Student: How does an antibody grip a surface that mixes long, positively charged side chains with small residues and exposed backbone?

Tutor: That is the problem posed by this Mor transcription activator domain-containing protein from Bilophila. The site spans strands, helices and loops, and a binder has to accommodate its charges while fitting closely against the rest. Every structure and effect on binding here is a model's plausible estimate, not a measurement.

Student: The target's sequence is: MSEALTAESLSGPLRSVAERLGMPFVFRLVEHFGGTTVAIPSGSAGKKQYRRLCAALGDESASALCREFARRAIYIPNLKQAMLDKRNSSLNMERDELAGKGHSERTLVAILARRYSLSERQVWRILKQPRTPGEATQ

The starting antibody Fv is: VH: EVQLVESGGGLVQPGGSLRLSCAASGFTDDYFLLHWVRQAPGKGLEWVASIYTGYDYTSYADSVKGRFTISADTSKNTAYLQMNSLRAEDTAVYYCARVSVDDETGGLRFYWGQGTLVTVSS VL: DIQMTQSPSSLSASVGDRVTITCRASQSINNNFAWYQQKPGKAPKLLIYSASNLASGVPSRFSGSRSGTDFTLTISSLQPEDFATYYCQQHKGEQLTFGQGTKVEIK

A model of the two together, with the target as the first chain:
Amino acid sequence: MSEALTAESLSGPLRSVAERLGMPFVFRLVEHFGGTTVAIPSGSAGKKQYRRLCAALGDESASALCREFARRAIYIPNLKQAMLDKRNSSLNMERDELAGKGHSERTLVAILARRYSLSERQVWRILKQPRTPGEATQ
Amino acid sequence: EVQLVESGGGLVQPGGSLRLSCAASGFTDDYFLLHWVRQAPGKGLEWVASIYTGYDYTSYADSVKGRFTISADTSKNTAYLQMNSLRAEDTAVYYCARVSVDDETGGLRFYWGQGTLVTVSS
Amino acid sequence: DIQMTQSPSSLSASVGDRVTITCRASQSINNNFAWYQQKPGKAPKLLIYSASNLASGVPSRFSGSRSGTDFTLTISSLQPEDFATYYCQQHKGEQLTFGQGTKVEIK
Repeated sequence: MSEALTAESLSGPLRSVAERLGMPFVFRLVEHFGGTTVAIPSGSAGKKQYRRLCAALGDESASALCREFARRAIYIPNLKQAMLDKRNSSLNMERDELAGKGHSERTLVAILARRYSLSERQVWRILKQPRTPGEATQ
Repeated sequence: EVQLVESGGGLVQPGGSLRLSCAASGFTDDYFLLHWVRQAPGKGLEWVASIYTGYDYTSYADSVKGRFTISADTSKNTAYLQMNSLRAEDTAVYYCARVSVDDETGGLRFYWGQGTLVTVSS
Repeated sequence: DIQMTQSPSSLSASVGDRVTITCRASQSINNNFAWYQQKPGKAPKLLIYSASNLASGVPSRFSGSRSGTDFTLTISSLQPEDFATYYCQQHKGEQLTFGQGTKVEIK
């Protein structure tokens, strides 16, 4: 079985984010900050930039980002079609794993929406699309 | 203390080439976002090109696309602007500007060099 | 392409005056916006970053604000050292765009 997207297929700071915080975190960053440079503060409470990160990513995720990448300016590239395809393949693989663990369709859609920073409607749309060539259609 | 020093400017004939350098010291970032910005005599600021060293991504203003190439050598903490097929309208002071994080506020801060003059004249 | 429309192109003011300079972005740039001061023969000096945050060492008489795509620099009480040219700048993504500049002259 091959994964459509891994930390090894990324470069630079996004590879580091994938290795430390996971691939769904990378796609969340790209969804919220794609095409911009993100300043990662060294502290937390009282800093305007930290509050912006919390508003976008949630407290736990913002705290983790600031802990691992403090004092870095990270350019987050825009989504490209190839990256969208990799995201969708990763999402479909995680859907199969969650279903194999017994999660209902409704529950796994909510989990995936949260992990990938997508609406549930967007997740349903992705899951209904034909899968990429070379993947078994089930 | 951080510093940015541009070099490589000078007088060149139309159609000629120059290579500008931007040497940085006092920065601790693993990778950086850097811009070249120029200012023609008596005119405003004009963005020329950008590089983010984390991905080797570059971007160019339409006025220089195909003629200028931005690059960086992270081991030397130096960025470059290769300028080919120079025209009279390329005459300007060229600044490099580097983005970092302001530790006091947690936001982005731009640091600027002093500029280097490029004169394109017959 | 994101265009930055800065106004006015110049103004004359006296020490102590309140000065307002505006800049409009052609599309949403959120807070990817800065104000700079430049004096002849010098590199631009950062005044305001992220639309409203005062840069380190900049006097508190300077302030910035955003309403949608409209950005404002205010100098509450103009001082002799504030006579300069001011530029707005957007930095959404890798590309930068500057306003045309506002020259603030002594009256």

With each chain numbered sequentially, where does it first sit?

Tutor: VH Tyr31, Tyr52, Tyr55 and Tyr57 gather around target Pro13 and Tyr75. VH Leu33, Val101 and Leu108 lie against the target's strands, and VH Asp30 forms a salt bridge with target Arg72. This design is the first template, and any mutant that improves on the template replaces it.

Student: What does VL Asn31Asp + Ala55Gln do?

Tutor: It is predicted to bind more tightly and becomes the template. In CDR-L1, Asn31 only grazes target Arg52, whereas Asp31 makes a salt bridge with target Lys48. VL Glu94 also gains a hydrogen bond to target Tyr75. Position 55 has no lasting contact either way, so the new charge pair is the likelier cause, though it is not tested alone.

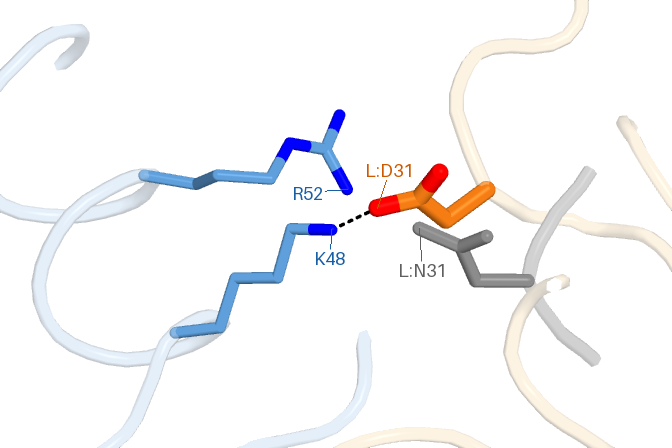
VL Asn31Asp beside target Lys48 and Arg52, with the old side chain gray, the new one orange and the target's residues blue. Throughout, dashed lines are the polar contacts of just the one model drawn; the discussion ignores those that don't recur across predictions.

Student: And VH Tyr31Ala + Gly107Leu?

Tutor: The predicted effect is strongly negative. In the template, Tyr31 of CDR-H1 rests on target Pro13, and Gly107 of CDR-H3 skims target Ala39 and Gln49. The mutant cannot be placed reliably, so its contacts are unknown. Losing the ring or crowding the glycine's space could each be responsible.

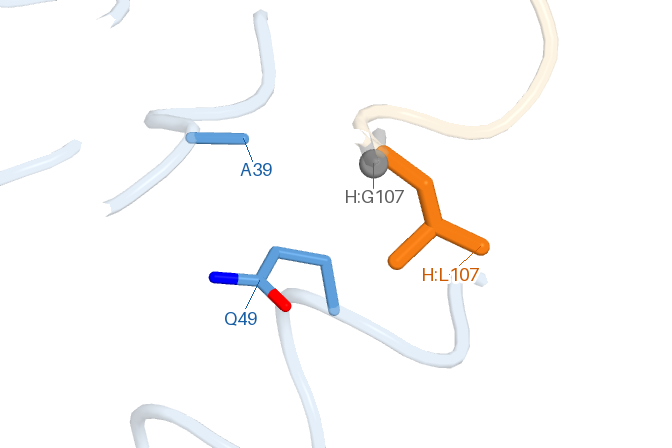
VH Gly107Leu with target Ala39 and Gln49.

Student: What about VH Asp29Ser + Tyr31Phe + Leu108Phe?

Tutor: This mutant is predicted to bind far more weakly, and its position on the target is uncertain. It gives up a charge at the fringe of target Arg71 and the hydroxyl of Tyr31. It also puts a rigid ring where Leu108 fits against target Thr37 and Ala39. That ring may be too bulky, but the substitutions cannot be separated.

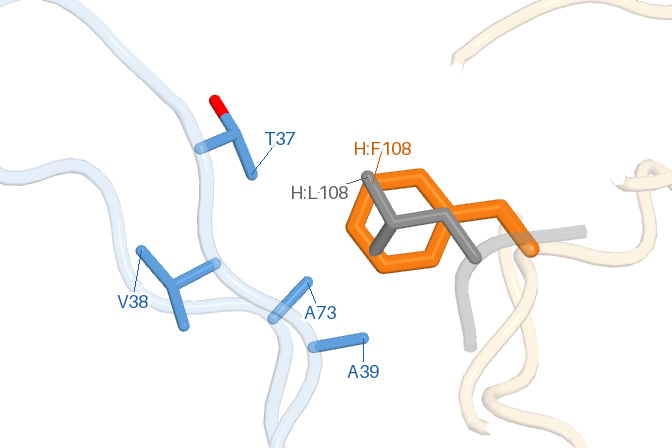
VH Leu108Phe with target Thr37, Val38, Ala39 and Ala73.

Student: How does VH Asp30Asn + Thr105Ser fare?

Tutor: It is computed to be unfavorable. Neutral Asn30 loses the salt bridge to target Arg72 and finds no other steady partner. Ser105, like the threonine, just brushes target Lys47, Lys48 and Gln49. VH Asp103 gains packing on target Arg71, but the lost charge pair probably matters more.

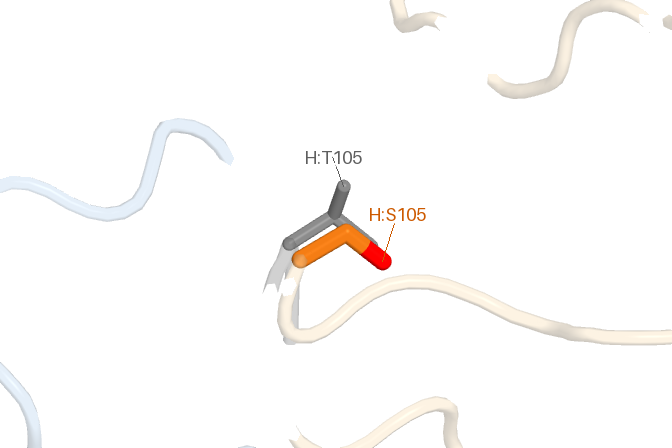
VH Thr105Ser, with no target residue near enough to be drawn.

Student: Suppose we take VH Val101Phe + Thr105Val?

Tutor: Weaker binding is predicted. Val101 sits against target Ala39, Arg71, Arg72 and Ala73. The phenylalanine reaches Ile40 and Pro41 but leaves Ala73, while Val105 shifts toward target Ala45. Despite some gains elsewhere, VH Tyr52 and Asp103 lose hydrogen bonds, and VH Leu33 comes off target Thr37. The larger ring may reach farther at the cost of unseating its neighbors.

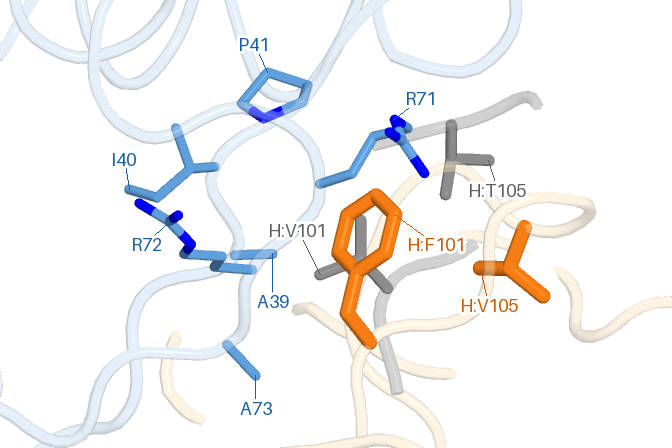
VH Val101Phe + Thr105Val with target Ala39, Ile40, Pro41, Arg71, Arg72 and Ala73.

Student: What happens with VH Gly106Asp + Leu108Val?

Tutor: That pair is computed to be highly unfavorable. Gly106 hardly meets the target, while Asp106 packs on Pro41, hydrogen-bonds to the Ser42 backbone and forms a salt bridge with Lys47. The shorter Val108, however, loses target Thr37 and scarcely reaches Ala39. Lost nonpolar packing, or strain from replacing a flexible glycine, may outweigh the attractive new contacts.

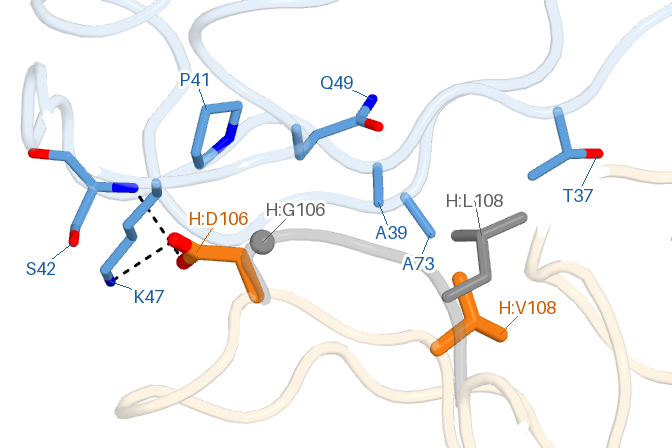
VH Gly106Asp + Leu108Val with target Thr37, Ala39, Pro41, Ser42 and Lys47.

Student: And VH Phe32Tyr together with VL Ser52Asp + Lys92Tyr?

Tutor: The predicted effect is positive, and all three enter the template. VL Asp52 forms a salt bridge with target Lys48, where serine had no stable contact. In CDR-L3, Tyr92 keeps the lysine's packing on target Thr36 and adds a backbone-to-backbone hydrogen bond with Thr37. Both make the binder less positive, which plausibly suits this basic site.

VH position 32 stays out of contact, but the interface shifts: VH Tyr31 moves from target Pro13 to Arg72, and VH Tyr52 trades Pro13 for a hydrogen bond to Thr37. No single substitution can claim the gain.

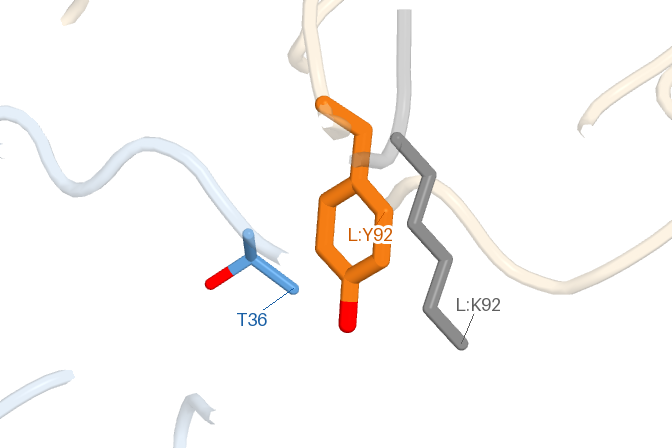
VL Lys92Tyr with target Thr36.

Student: What about VH Tyr55Asn + Leu108Val?

Tutor: Binding is predicted to be much weaker, and no trustworthy arrangement emerges. In the template, Tyr55 of CDR-H2 covers target Gly12 and Pro13 and hydrogen-bonds to Arg72, while Leu108 lies on Ala39 and Ala73. Shrinking both presumably removes support from separate parts of the interface.

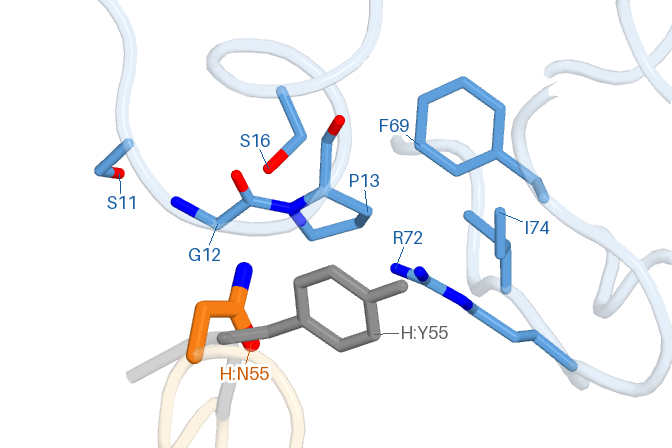
VH Tyr55Asn, laid onto the earlier design's pose, with target Gly12, Pro13, Ser16 and Arg72.

Student: How about VH Thr53Ala + Ser100Val?

Tutor: This is computed to be favorable, so both are carried forward. Neither position holds onto the target before or after. VH Tyr52 returns to target Pro13 and exchanges its Thr37 hydrogen bond for one to the Tyr75 backbone. VH Tyr57 gains target Ser11, while VL Asp52 loses its salt bridge. The substitutions may reshape their loops, but the contacts do not establish why that helps.

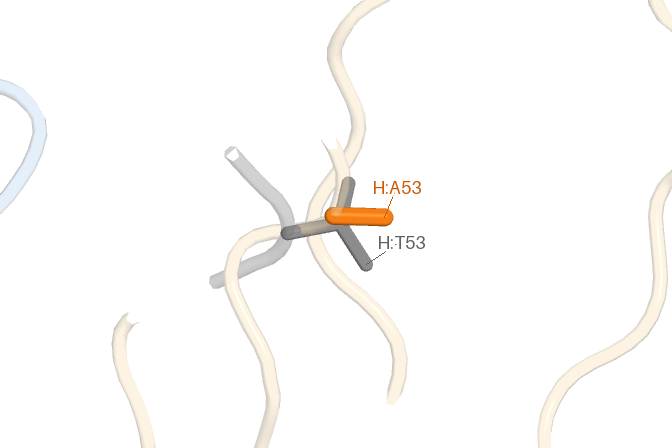
VH Thr53Ala, with no target residue within drawing range.

Student: What does VH Tyr55Gln + Glu104Asp give?

Tutor: A mutant predicted to bind more weakly. Gln55 keeps target Pro13, reaches Ile74 and Tyr75, and hydrogen-bonds to the Tyr75 backbone. It gives up the tyrosine's contacts with Gly12, Ser16 and Arg72, and VH Tyr52 slides off Pro13, Ala73 and Ile74 toward Thr37. Position 104 stays at the edge of target Lys47. I infer that the broad ring at 55 helps seat the whole loop.

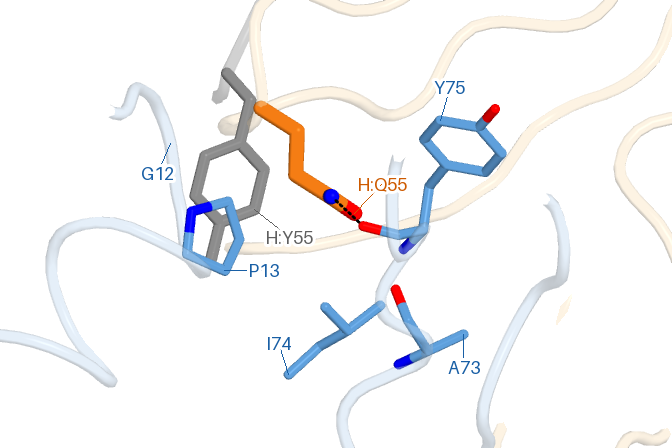
VH Tyr55Gln, with the old binder laid onto the new pose, near target Gly12, Pro13, Ile74 and Tyr75.

Student: And VL His91Asn + Glu94Arg?

Tutor: The predicted effect is about neutral, so the template stays. Position 91 remains in marginal contact with target Thr37, and Arg94 packs on target Tyr75 as the glutamate does. Since the charge is reversed, this contact seems to depend more on the side chain's carbon stem than on its tip.

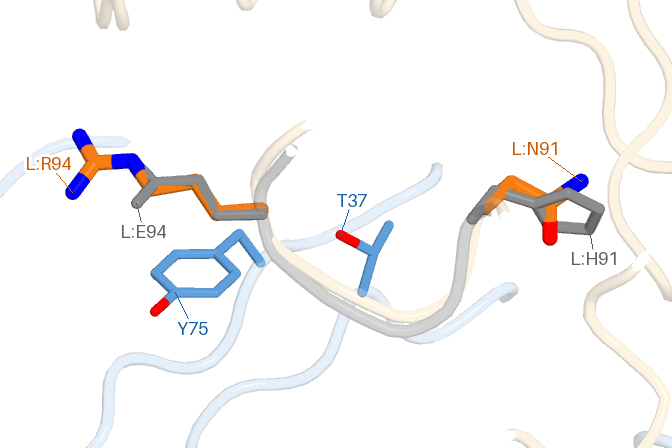
VL His91Asn + Glu94Arg with target Thr37 and Tyr75.

Student: What of VH Tyr55Gly + Gly106Leu with VL His91Asn?

Tutor: The predicted effect is severely negative, and the model cannot settle on a complex. Gly55 has no side chain to cover target Gly12, Pro13 and Ser16, and Leu106 adds bulk beside Pro41 and Lys47. His91Asn has already appeared in a neutral mutant, so suspicion falls on the VH substitutions.

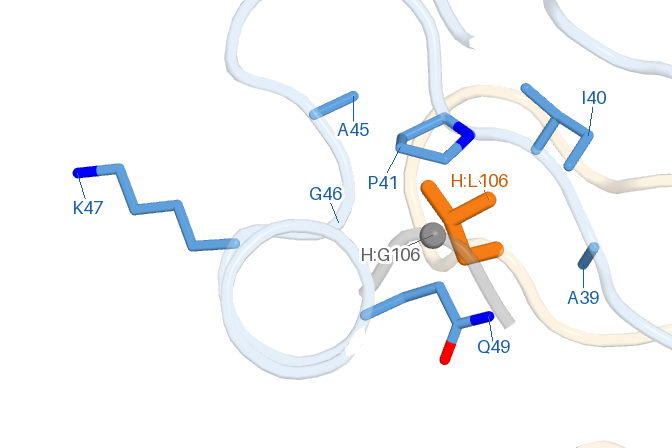
VH Gly106Leu with target Ala39, Pro41, Lys47 and Gln49.

Student: How does VH Tyr31Lys + Gly106Pro compare?

Tutor: It is computed to be unfavorable. Lys31 still packs on target Arg72 but brings a positive charge close to target Arg20. Pro106 loses the glycine's faint contacts, and the backbone hydrogen bonds from VH Asp103 to target Lys47 and VH Thr105 to Gln49 disappear. New bonds from VH Asp30 to Arg72 and Asp103 to Ser42 apparently do not compensate. Charge repulsion and a stiffened loop are both plausible causes.

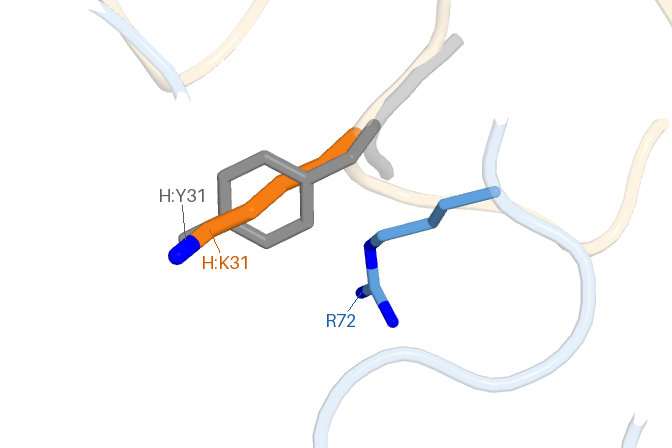
VH Tyr31Lys with target Arg72.

Student: And VH Asp103Val with VL Tyr92Phe?

Tutor: Predicted binding is essentially unchanged, and neither is kept. Val103 replaces the backbone hydrogen bond to target Lys47 with one to Gly46. Phe92 retains both the Thr36 packing and the Thr37 backbone bond, suggesting that the tyrosine's hydroxyl is dispensable.

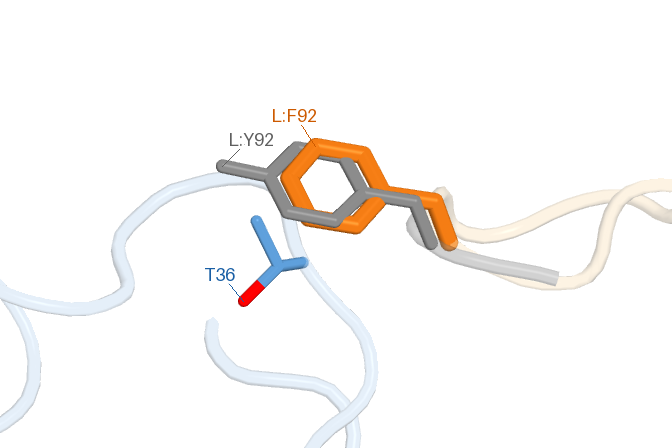
VL Tyr92Phe with target Thr36.

Student: Which design is best overall?

Tutor: The one carrying VH Phe32Tyr + Thr53Ala + Ser100Val and VL Asn31Asp + Ser52Asp + Ala55Gln + Lys92Tyr. It is predicted to bind far more tightly than the start, with moderate confidence in the modelled interface.

Its sequence is: VH: EVQLVESGGGLVQPGGSLRLSCAASGFTDDYYLLHWVRQAPGKGLEWVASIYAGYDYTSYADSVKGRFTISADTSKNTAYLQMNSLRAEDTAVYYCARVVVDDETGGLRFYWGQGTLVTVSS VL: DIQMTQSPSSLSASVGDRVTITCRASQSINDNFAWYQQKPGKAPKLLIYSADNLQSGVPSRFSGSRSGTDFTLTISSLQPEDFATYYCQQHYGEQLTFGQGTKVEIK

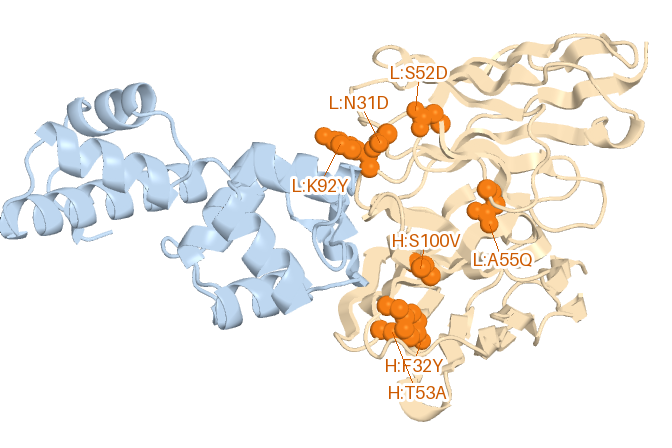
The whole final complex, with the target pale blue, the binder pale orange and side chains that differ from the start as orange spheres.

Student: So what does this target want from a binder?

Tutor: The predictions favor tyrosines at VH 52, 55 and 57 around target Pro13, and at VH 31 against Arg72. On the strands they favor medium-sized aliphatic side chains, VH Val101 and Leu108, and an aromatic ring at VL 92 against Thr36. They also favor a carboxylate at VL 31, which ends up pairing with target Lys48 and Arg52, and keeping the one at VH 30. Backbone hydrogen bonds to target Thr37, Lys47 and Gln49 complete the interface, while VL 94 and VH 103 seem tolerant of change.

Because substitutions come in groups, the warnings are inferences. The predictions argue against removing the ring at VH 55, enlarging VH 101, resizing VH 108, replacing the glycines at VH 106 and 107, or placing a positive charge at VH 31.